Substitutions in a Minibinder Against Trafficking Protein Particle Complex Subunit 2-Like Protein

The target is trafficking protein particle complex subunit 2-like protein.

Target sequence: MAVCIAVIAKENYPLYIRSTPTENELKFHYMVHTSLDVVDEKISAMGKALVDQRELYLGLLYPTEDYKVYGYVTNSKVKFVMVVDSSNTALRDNEIRSMFRKLHNSYTDVMCNPFYNPGDRIQSSGSVSLSRAFDNMVTSMMIQVC

Starting binder sequence: GIVERIREAMRRGDFRRAKALVDRLLRRSPDSRKVRRLNRLINFFLSYREEGQEQIAELFKRDLARLLAEL

Folding the sequences together gives this model.
């Protein structure tokens, strides 16, 4: 179960950020922004020689005492960031990968709507039903209790 | 230089001008880690400000000012 999920535009501004409604909400937004430094480093380290391998799942970007931050990048350079409570031992690497794949698929459905403008917030334009489906997918990832 | 013009625009609350200047700096220095971080900070700041998330926006504005002082 995730405590924060973010979708970041290629141009590095948030398209979508959702966190659990806790005292730590500001902290999660800051952790998402900080994680983009690590995303940039991992993408740079892949280099031009690794371009064709397409490392979509970046894995653990960095841990803190209370949280683990995971990253994922699409071929279009949109980034997904997921913050998980460190005490959650039920979420193994394979489950995190699966959650990102579901998130990517749902994002692709939003992007395939001809009324959606690329780069707009997921909830600010396009089909309301597709935006609601994306938000419901995120909710299911955040409600799971370990 | 351009950094001081960014700082002045931010101080005056002319955030559209600040963003335009940051975009220009990034085009000139696309591989600079500090400039890339500056771009991310102003983009997050503007995004939160547009949503009315004033407390979060102010946090990013402070970090943006701190980074500008290092450049």
């Amino acid at each position: 179960m995730a405590v924060c999920i973010a979708v970041i535009a290629k141009e590095n501004y948030p398209l979508y950020i959702r966190s659990t409604p806790t005292e730590n909400e500001l902290k999660f937004h800051y952790m998402v922004h900080t994680s983009l430094d690590v995303v940039d480093e991992k993408i740079s380290a892949m280099g031009k020689a690794l371009v064709d391998q397409r490392e979509l799942y970046l894995g653990l970007l960095y841990p803190t005492e209370d949280y683990k931050v995971y990253g994922y990048v699409t071929n279009s350079k949109v980034k997904f960031v997921m913050v998980v409570d460190s005490s959650n031992t039920a979420l193994r690497d394979n489950e995190i990968r699966s959650m990102f794949r579901k998130l990517h698929n749902s994002y692709t459905d939003v992007m395939c709507n001809p009324f959606y403008n690329p780069g707009d917030r997921i909830q600010s334009s396009g089909s309301v039903s597709l935006s609601r489906a994306f938000d419901n997918m995120v909710t299911s990832m955040m409600i799971q209790v370990c | 230089g351009i950094v001081e013009r960014i700082r002045e625009a931010m101080r005056r609350g002319d955030f559209r001008r600040a963003k335009a200047l940051v975009d220009r700096l990034l085009r000139r220095s696309p591989d600079s880690r500090k400039v890339r971080r500056l771009n991310r900070l102003i983009n997050f700041f503007l995004s939160y400000r547009e949503e009315g998330q004033e407390q979060i926006a102010e946090l990013f504005k402070r970090d943006l000012a701190r980074l500008l002082a290092e450049l």

Structures and outcomes alike were computed, not measured.

1. R40M/L41A/L59T/F60Y was predicted to be strongly deleterious relative to the starting design, which remained the template. On the binder's helix 3, Arg40 had formed salt bridges with target Asp37 and Asp40, and Leu41 had packed on target His33. On helix 4, Phe60 had packed on target Tyr30 and His33, while Leu59 made only slight contact. No reliable placement was modelled for the variant. Trimming Leu41 to alanine probably cost nonpolar contact, but the four substitutions cannot be separated.

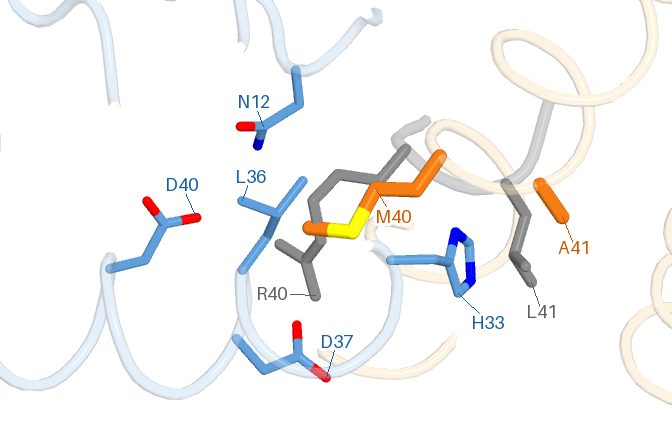
Close-up of R40M and L41A, with old side chains gray, new ones orange and target residues Asn12, His33, Leu36, Asp37 and Asp40 blue. These views use one predicted model apiece and draw its polar contacts as dashes; the text follows the consensus of the predictions, so the two can differ.

2. S47A/E51D/Q53R was expected to be a stronger binder than the template, and all three substitutions were carried forward. On helix 3, Ala47 lost the serine side chain's hydrogen bond to target Arg121 but kept the one from its own backbone, and it now packed on target Tyr13 as well as Pro14. Asp51 preserved the salt bridge with Arg121. In the loop, Arg53 gained a salt bridge with target Glu25, a plausible benefit from opposite charges. Binder Phe44, itself unchanged, also reached target Ile17 and Val32.

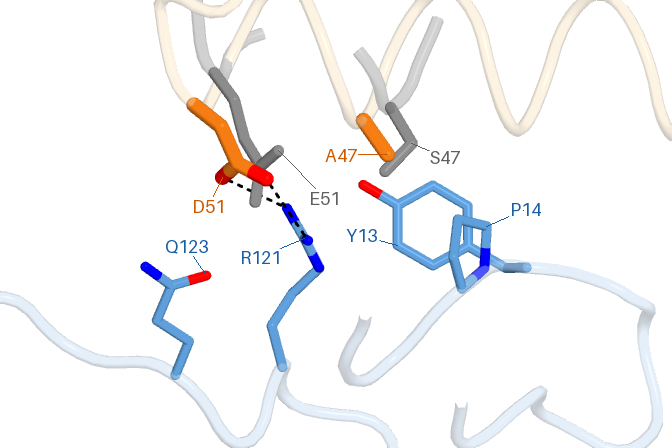
Close-up of S47A and E51D near target residues Tyr13, Pro14, Arg121 and Gln123.

3. For R33S/R40K/F44E/F60W, the predicted effect was strongly negative, and the template stood. Binder Phe44 had been packed among target Ile8, Pro14, Ile17, Val32, His33 and Leu36, and loop residue Arg33 had paired with target Glu41. The model could not settle on a pose for the variant. A likely contributor is Glu44, which would place a charge in largely nonpolar surroundings; the other three changes may also have mattered.

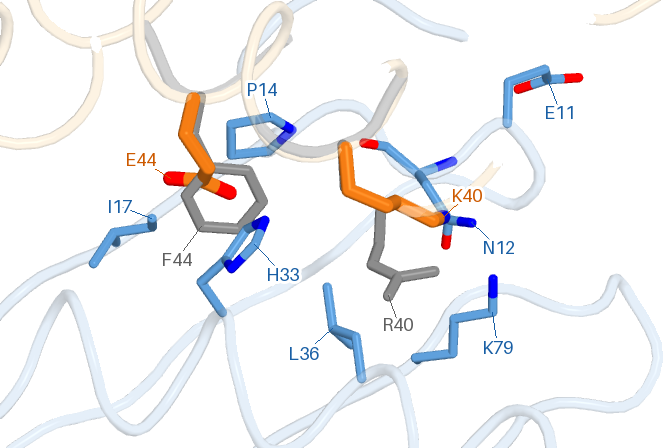
Close-up of R40K and F44E, the variant laid onto the earlier design's pose, with target residues Glu11, Asn12, Pro14, Ile17, His33, Leu36 and Lys79.

4. F44Y/F60Y was expected to be a much weaker binder, so neither substitution was kept. Both template phenylalanines packed on target His33, Phe44 from helix 3 and Phe60 from helix 4. Each tyrosine retained the aromatic ring and added a hydroxyl, yet no dependable complex was predicted. The added polarity may have suited these packed positions poorly, although the pair does not show which change was more harmful.

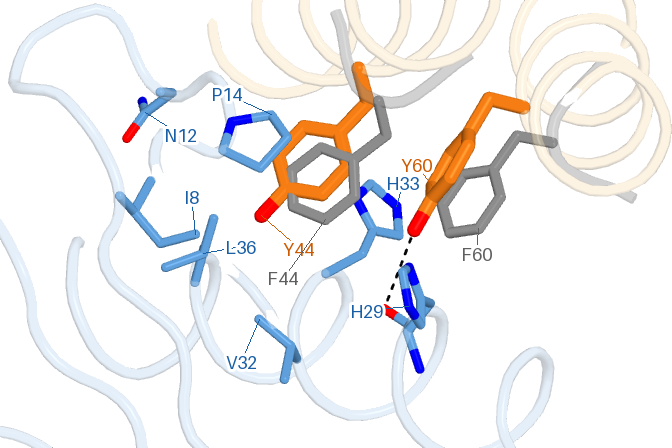
Close-up of F44Y and F60Y with target residues Ile8, Asn12, Pro14, His29, Val32, His33 and Leu36.

5. A47Y/I56V was predicted to be deleterious, and the template was unchanged. Tyr47 gained packing on target Ile17 and Arg121 and a hydrogen bond to the backbone of Ile17. It lost Ala47's packing on Tyr13 and backbone hydrogen bond to Arg121. Val56, on helix 4, still packed on target Leu26 and His29. Elsewhere, binder Arg37 lost its salt bridge with target Asp37, and Glu50 its hydrogen bond to Tyr13. The bulk of Tyr47 may have disturbed its surroundings.

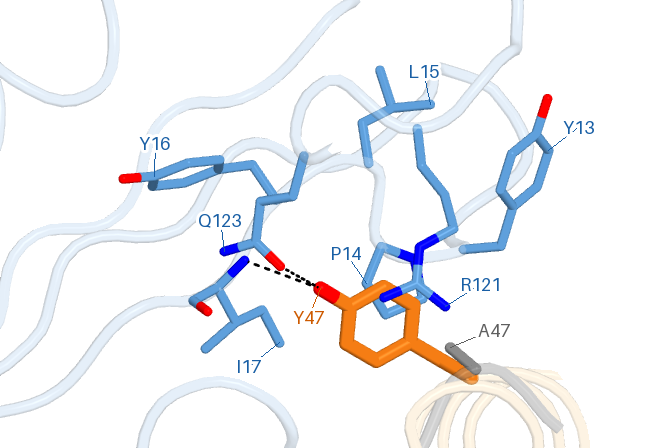
Close-up of A47Y with target residues Tyr13, Pro14, Leu15, Tyr16, Ile17, Arg121 and Gln123.

6. R40Q/A47D was expected to bind much more weakly than the template, which was retained. Arg40 had bridged target Asp37 and Asp40, whereas Ala47 had packed on Tyr13 and Pro14. The prediction offered no trustworthy pose for their replacements. Glutamine cannot form those salt bridges, and aspartate brings a charge to a spot where small, uncharged alanine had fitted. The latter is a plausible problem, but the two effects remain entangled.

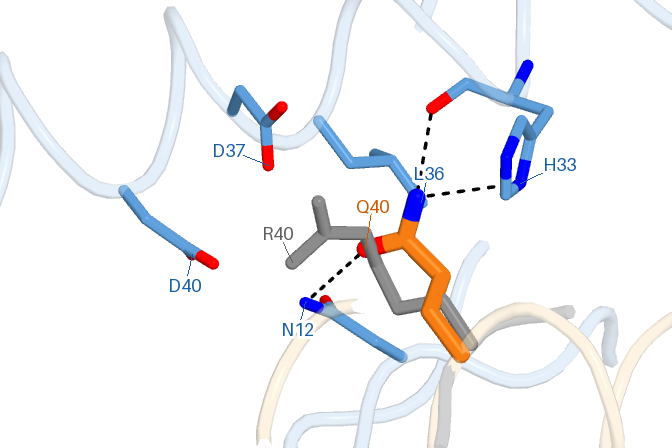
Close-up of R40Q with target residues Asn12, His33, Leu36, Asp37 and Asp40.

7. The predicted effect of R37E/D63L was positive, and the variant became the template. Glu37 gave up the salt bridge with target Asp37 and only grazed His33. On helix 4, Leu63 packed on target Tyr30, which Asp63 had hardly met. Binder Arg40 lost its salt bridge with target Asp40. Nonpolar packing by Leu63 offers a reasonable explanation for the gain, but R37E was not tested separately.

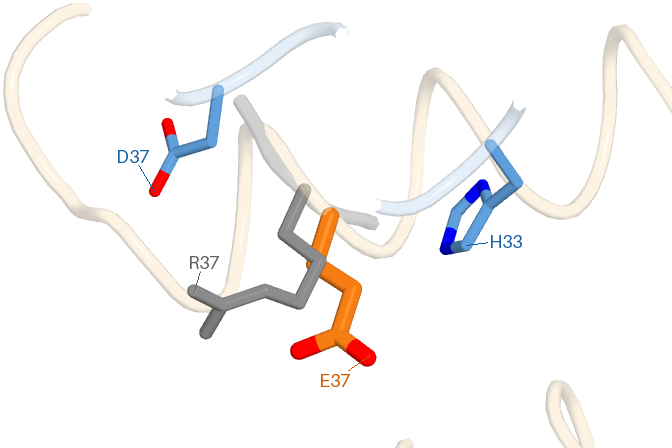
Close-up of R37E with target residues His33 and Asp37.

8. N43E/F44S/I56Y was predicted to be strongly deleterious, leaving the template in place. Asn43's side chain had hydrogen-bonded to the backbone of target Asn12, Phe44 had packed on Pro14, Ile17, Val32, His33 and Leu36, and Ile56 had packed on Leu26 and His29. The variant's interface could not be modelled with confidence. Serine is too small and polar to replace phenylalanine's packing, a probable but not isolated cause.

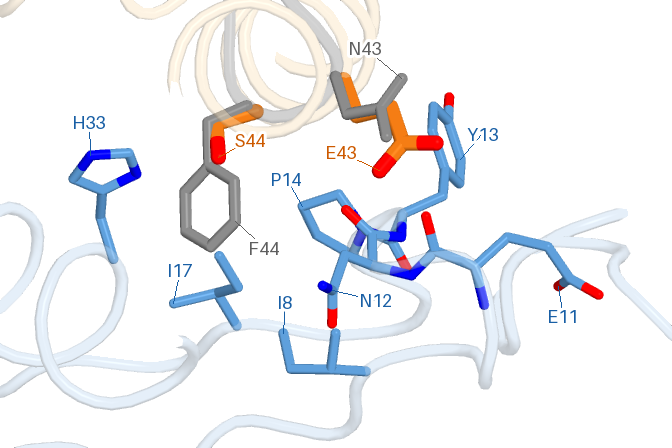
Close-up of N43E and F44S, the variant laid onto the earlier design's pose, with target residues Ile8, Glu11, Asn12, Tyr13, Pro14, Ile17 and His33.

9. N39D/E50Y/Q55K was expected to be a weaker binder, and the template persisted. On helix 3, Tyr50 packed on target Arg121 but, being uncharged, could not keep Glu50's salt bridge, a likely loss. Asp39 no longer met Glu11, and Lys55 contacted Leu26 less than Gln55 had. Phe44 and Tyr48 of the binder also lost packing on target Ile17, and Ala47 its backbone hydrogen bond to Arg121.

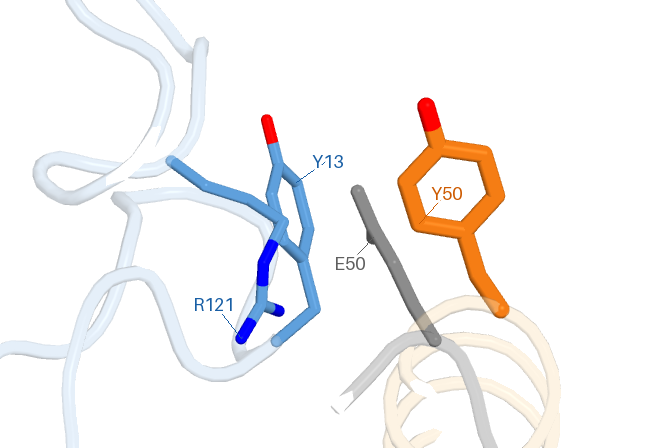
Close-up of E50Y with target residues Tyr13 and Arg121.

10. The predicted effect of R40Q/F44Y was strongly negative, and neither change entered the template. Here a pose was resolved. Gln40 kept packing on target Asn12, His33 and Leu36 and gained a side-chain hydrogen bond to Asn12, but lost the salt bridge with Asp37. Tyr44 gained Tyr13 while losing Ile17 and Val32. Tyrosine's extra polarity may again have been unfavorable, though the contacts that survived do not fully explain so large a decline.

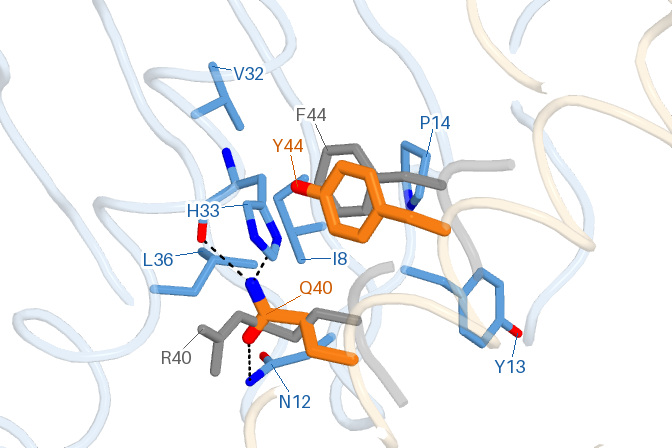
Close-up of R40Q and F44Y with target residues Ile8, Asn12, Tyr13, Pro14, Val32, His33 and Leu36.

11. E37R/Y48H/L59F/L64A was predicted to be beneficial, and all four substitutions joined the template. Arg37, restored on helix 3, lightly touched target His33 and Asp37. His48 kept the hydrogen bond and packing with target His29 but lost Ile17. Phe59, on helix 4, packed on Leu26 and also reached Tyr30, whereas residue 64 met no target residue before or after. The larger aromatic ring at 59 is one plausible source of improvement.

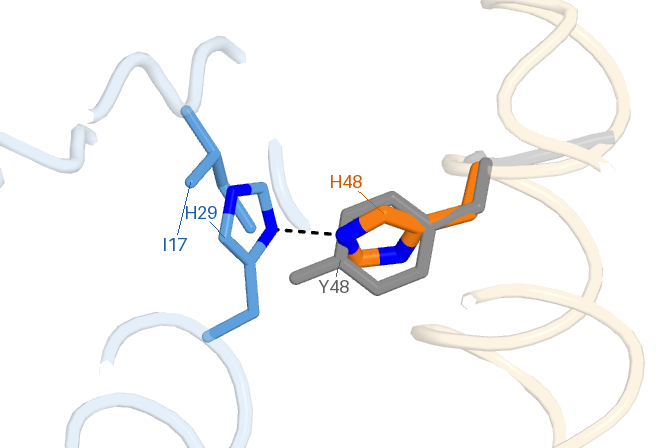
Close-up of Y48H with target residues Ile17 and His29.

12. R40K/F59Y was expected to be a much weaker binder than the template, which carried on unchanged. Arg40 had paired with target Asp37 and Asp40, and Phe59 had packed on Leu26 and Tyr30. No convincing pose emerged for the variant. Lysine retains the positive charge, so charge loss cannot be the explanation; the hydroxyl added at 59 may have hindered packing there.

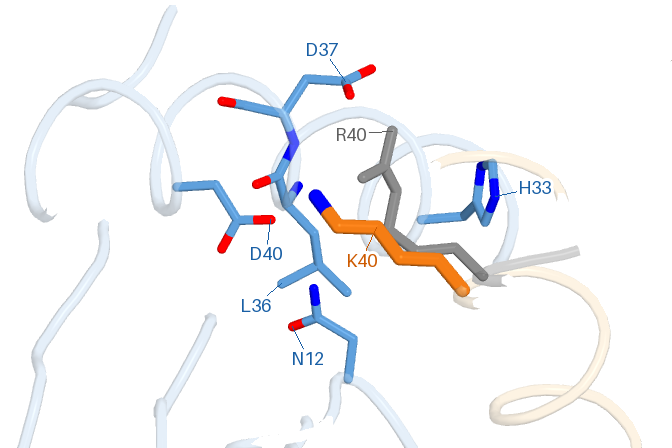
Close-up of R40K, the variant laid onto the earlier design's pose, with target residues Asn12, His33, Leu36, Asp37 and Asp40.

13. I56F/F59D was predicted to be strongly deleterious, and the template was preserved. These helix 4 neighbors had shared target Leu26, with Ile56 also packing on Glu25 and His29, and Phe59 on Tyr30. The model left the variant without a clear binding arrangement. Aspartate would exchange aromatic packing for a charge, a likely liability, while the effect of the bulkier Phe56 remains unresolved.

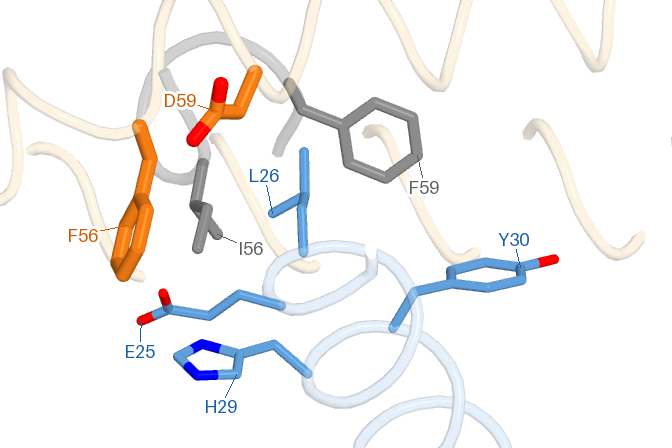
Close-up of I56F and F59D with target residues Glu25, Leu26, His29 and Tyr30.

14. V3A/N39H/R40N was expected to bind more strongly than the template and replaced it. Residue 3, on helix 1, made no steady target contact in either form. His39 touched Glu11 only lightly. Asn40 hydrogen-bonded to and packed on target Asn12, but gave up Arg40's packing on Leu36 and salt bridges with Asp37 and Asp40. The listed contacts do not explain why this exchange came out ahead.

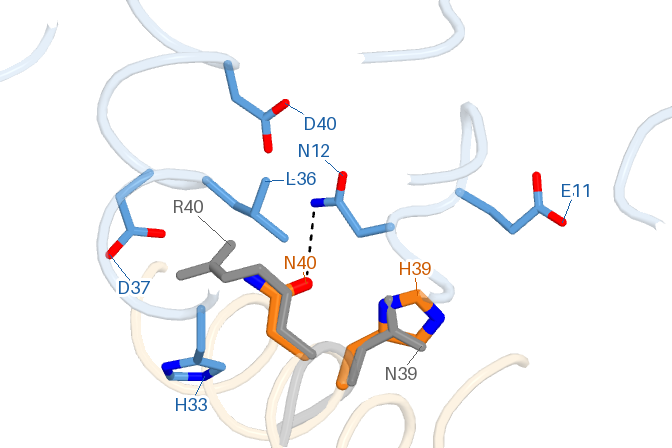
Close-up of N39H and R40N with target residues Glu11, Asn12, His33, Leu36, Asp37 and Asp40.

15. For N40R/D51E/I56V/E70R, the predicted effect was strongly negative, so the template kept Asn40. Arg40 regained packing on target Leu36 and a salt bridge with Asp37, but lost the hydrogen bond to Asn12. Glu51 still paired with Arg121, Val56 still packed on Leu26 and His29, and residue 70 had no steady partner in either form. The contacts leave the large drop unexplained.

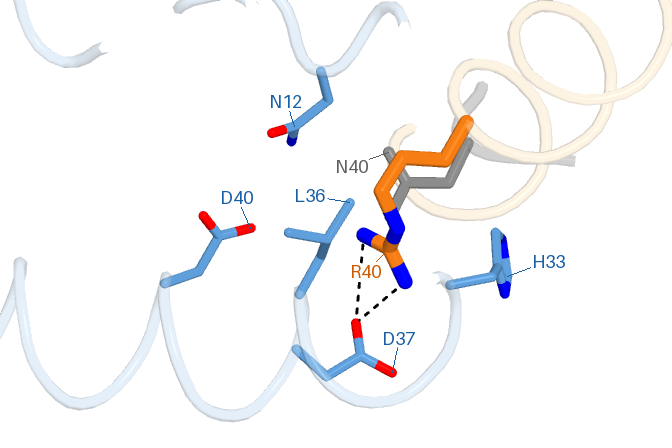
Close-up of N40R with target residues Asn12, His33, Leu36, Asp37 and Asp40.

16. R33K/F44I/A47R/F60Y was predicted to be deleterious, and none of it was adopted. The binder's pose shifted, which complicates comparison. Lys33 lost the salt bridge with target Glu41, and Ile44 kept only Pro14 from Phe44's wider set of contacts. Tyr60 gained hydrogen bonds to His29 and His33. Arg47 lay near target Arg121, where like charges probably worked against binding.

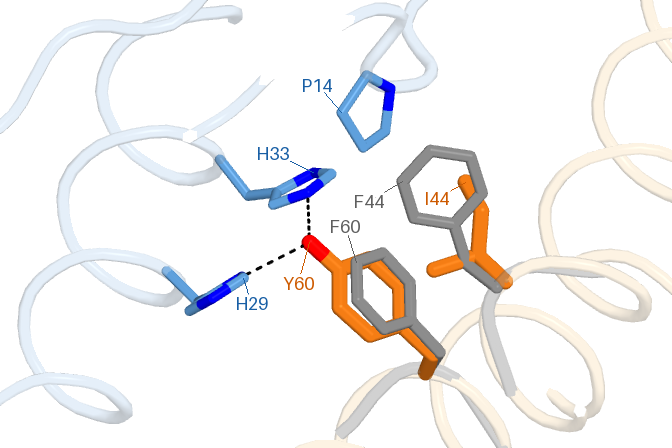
Close-up of F44I and F60Y, the old binder laid onto the new pose, with target residues Pro14, His29 and His33.

17. N43M/R53T/F60L was expected to be a much weaker binder, so the template survived. Asn43's side chain had hydrogen-bonded to the backbone of target Glu11 and Asn12, Arg53 had brushed Glu25, and Phe60 had packed on His29, Tyr30 and His33. No secure pose was obtained. Methionine cannot replace asparagine's side-chain hydrogen bonds, a plausible cost, though leucine at 60 also removed an aromatic ring.

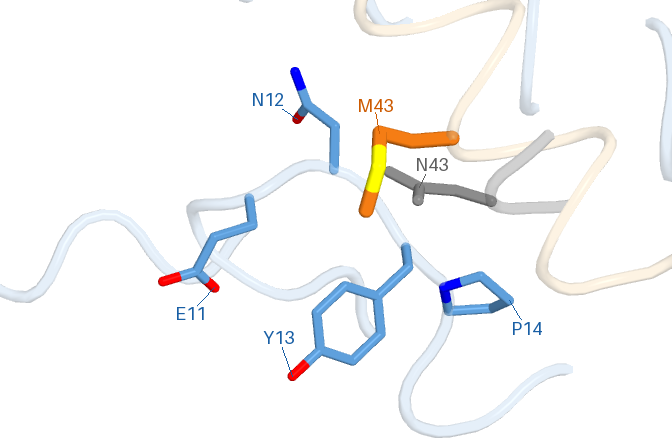
Close-up of N43M with target residues Glu11, Asn12, Tyr13 and Pro14.

The overall best was the variant from paragraph 14, predicted to be a much stronger binder than the starting design.

Final binder sequence: GIAERIREAMRRGDFRRAKALVDRLLRRSPDSRKVRRLHNLINFFLAHREDGREQIAEFFKRLAARLLAEL

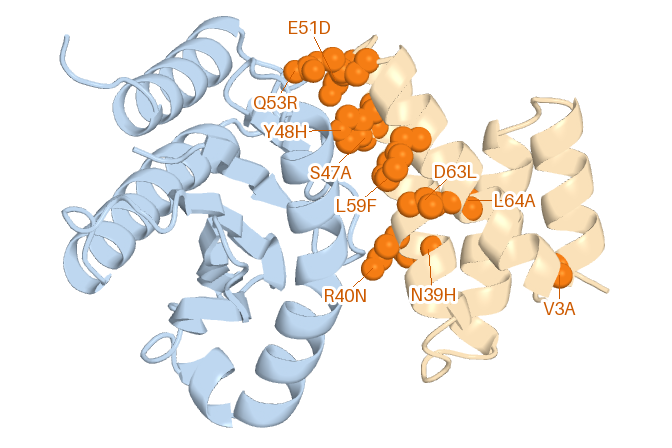
The whole final complex, with the target pale blue, the binder pale orange and side chains that differ from the start shown as orange spheres.

What this target wants from a binder, according to the predictions, is a nonpolar core framed by well-placed polar contacts. Phenylalanine is favored at 44 and 60: every replacement tried at either position accompanied a decline, although always alongside other changes. Position 59 favors a nonpolar side chain, with phenylalanine in the best design, and 63 appears to suit leucine against target Tyr30. Isoleucine at 56 is the safest choice, since valine, tyrosine and phenylalanine appeared only in weaker variants.

Around this core, the predictions favor asparagine at 43 for the backbone of Glu11 and Asn12, and small alanine at 47, where tyrosine, aspartate and arginine fared poorly in combination. Acidic residues at 50 and 51 suit target Arg121, while Arg33 and Arg37 can pair with Glu41 and Asp37. The evidence at 37 is mixed, because changes in both directions accompanied gains. Histidine at 48 keeps its contact with target His29.

Position 40 calls for caution: asparagine belongs to the best design, yet glutamine, lysine and methionine all appeared in much weaker variants, and so did the return to arginine. Neither charge nor contacts account for that pattern. The predictions advise against putting polar groups into the phenylalanine positions, or bulk or charge at 47. Because substitutions were always combined, each of these preferences remains provisional.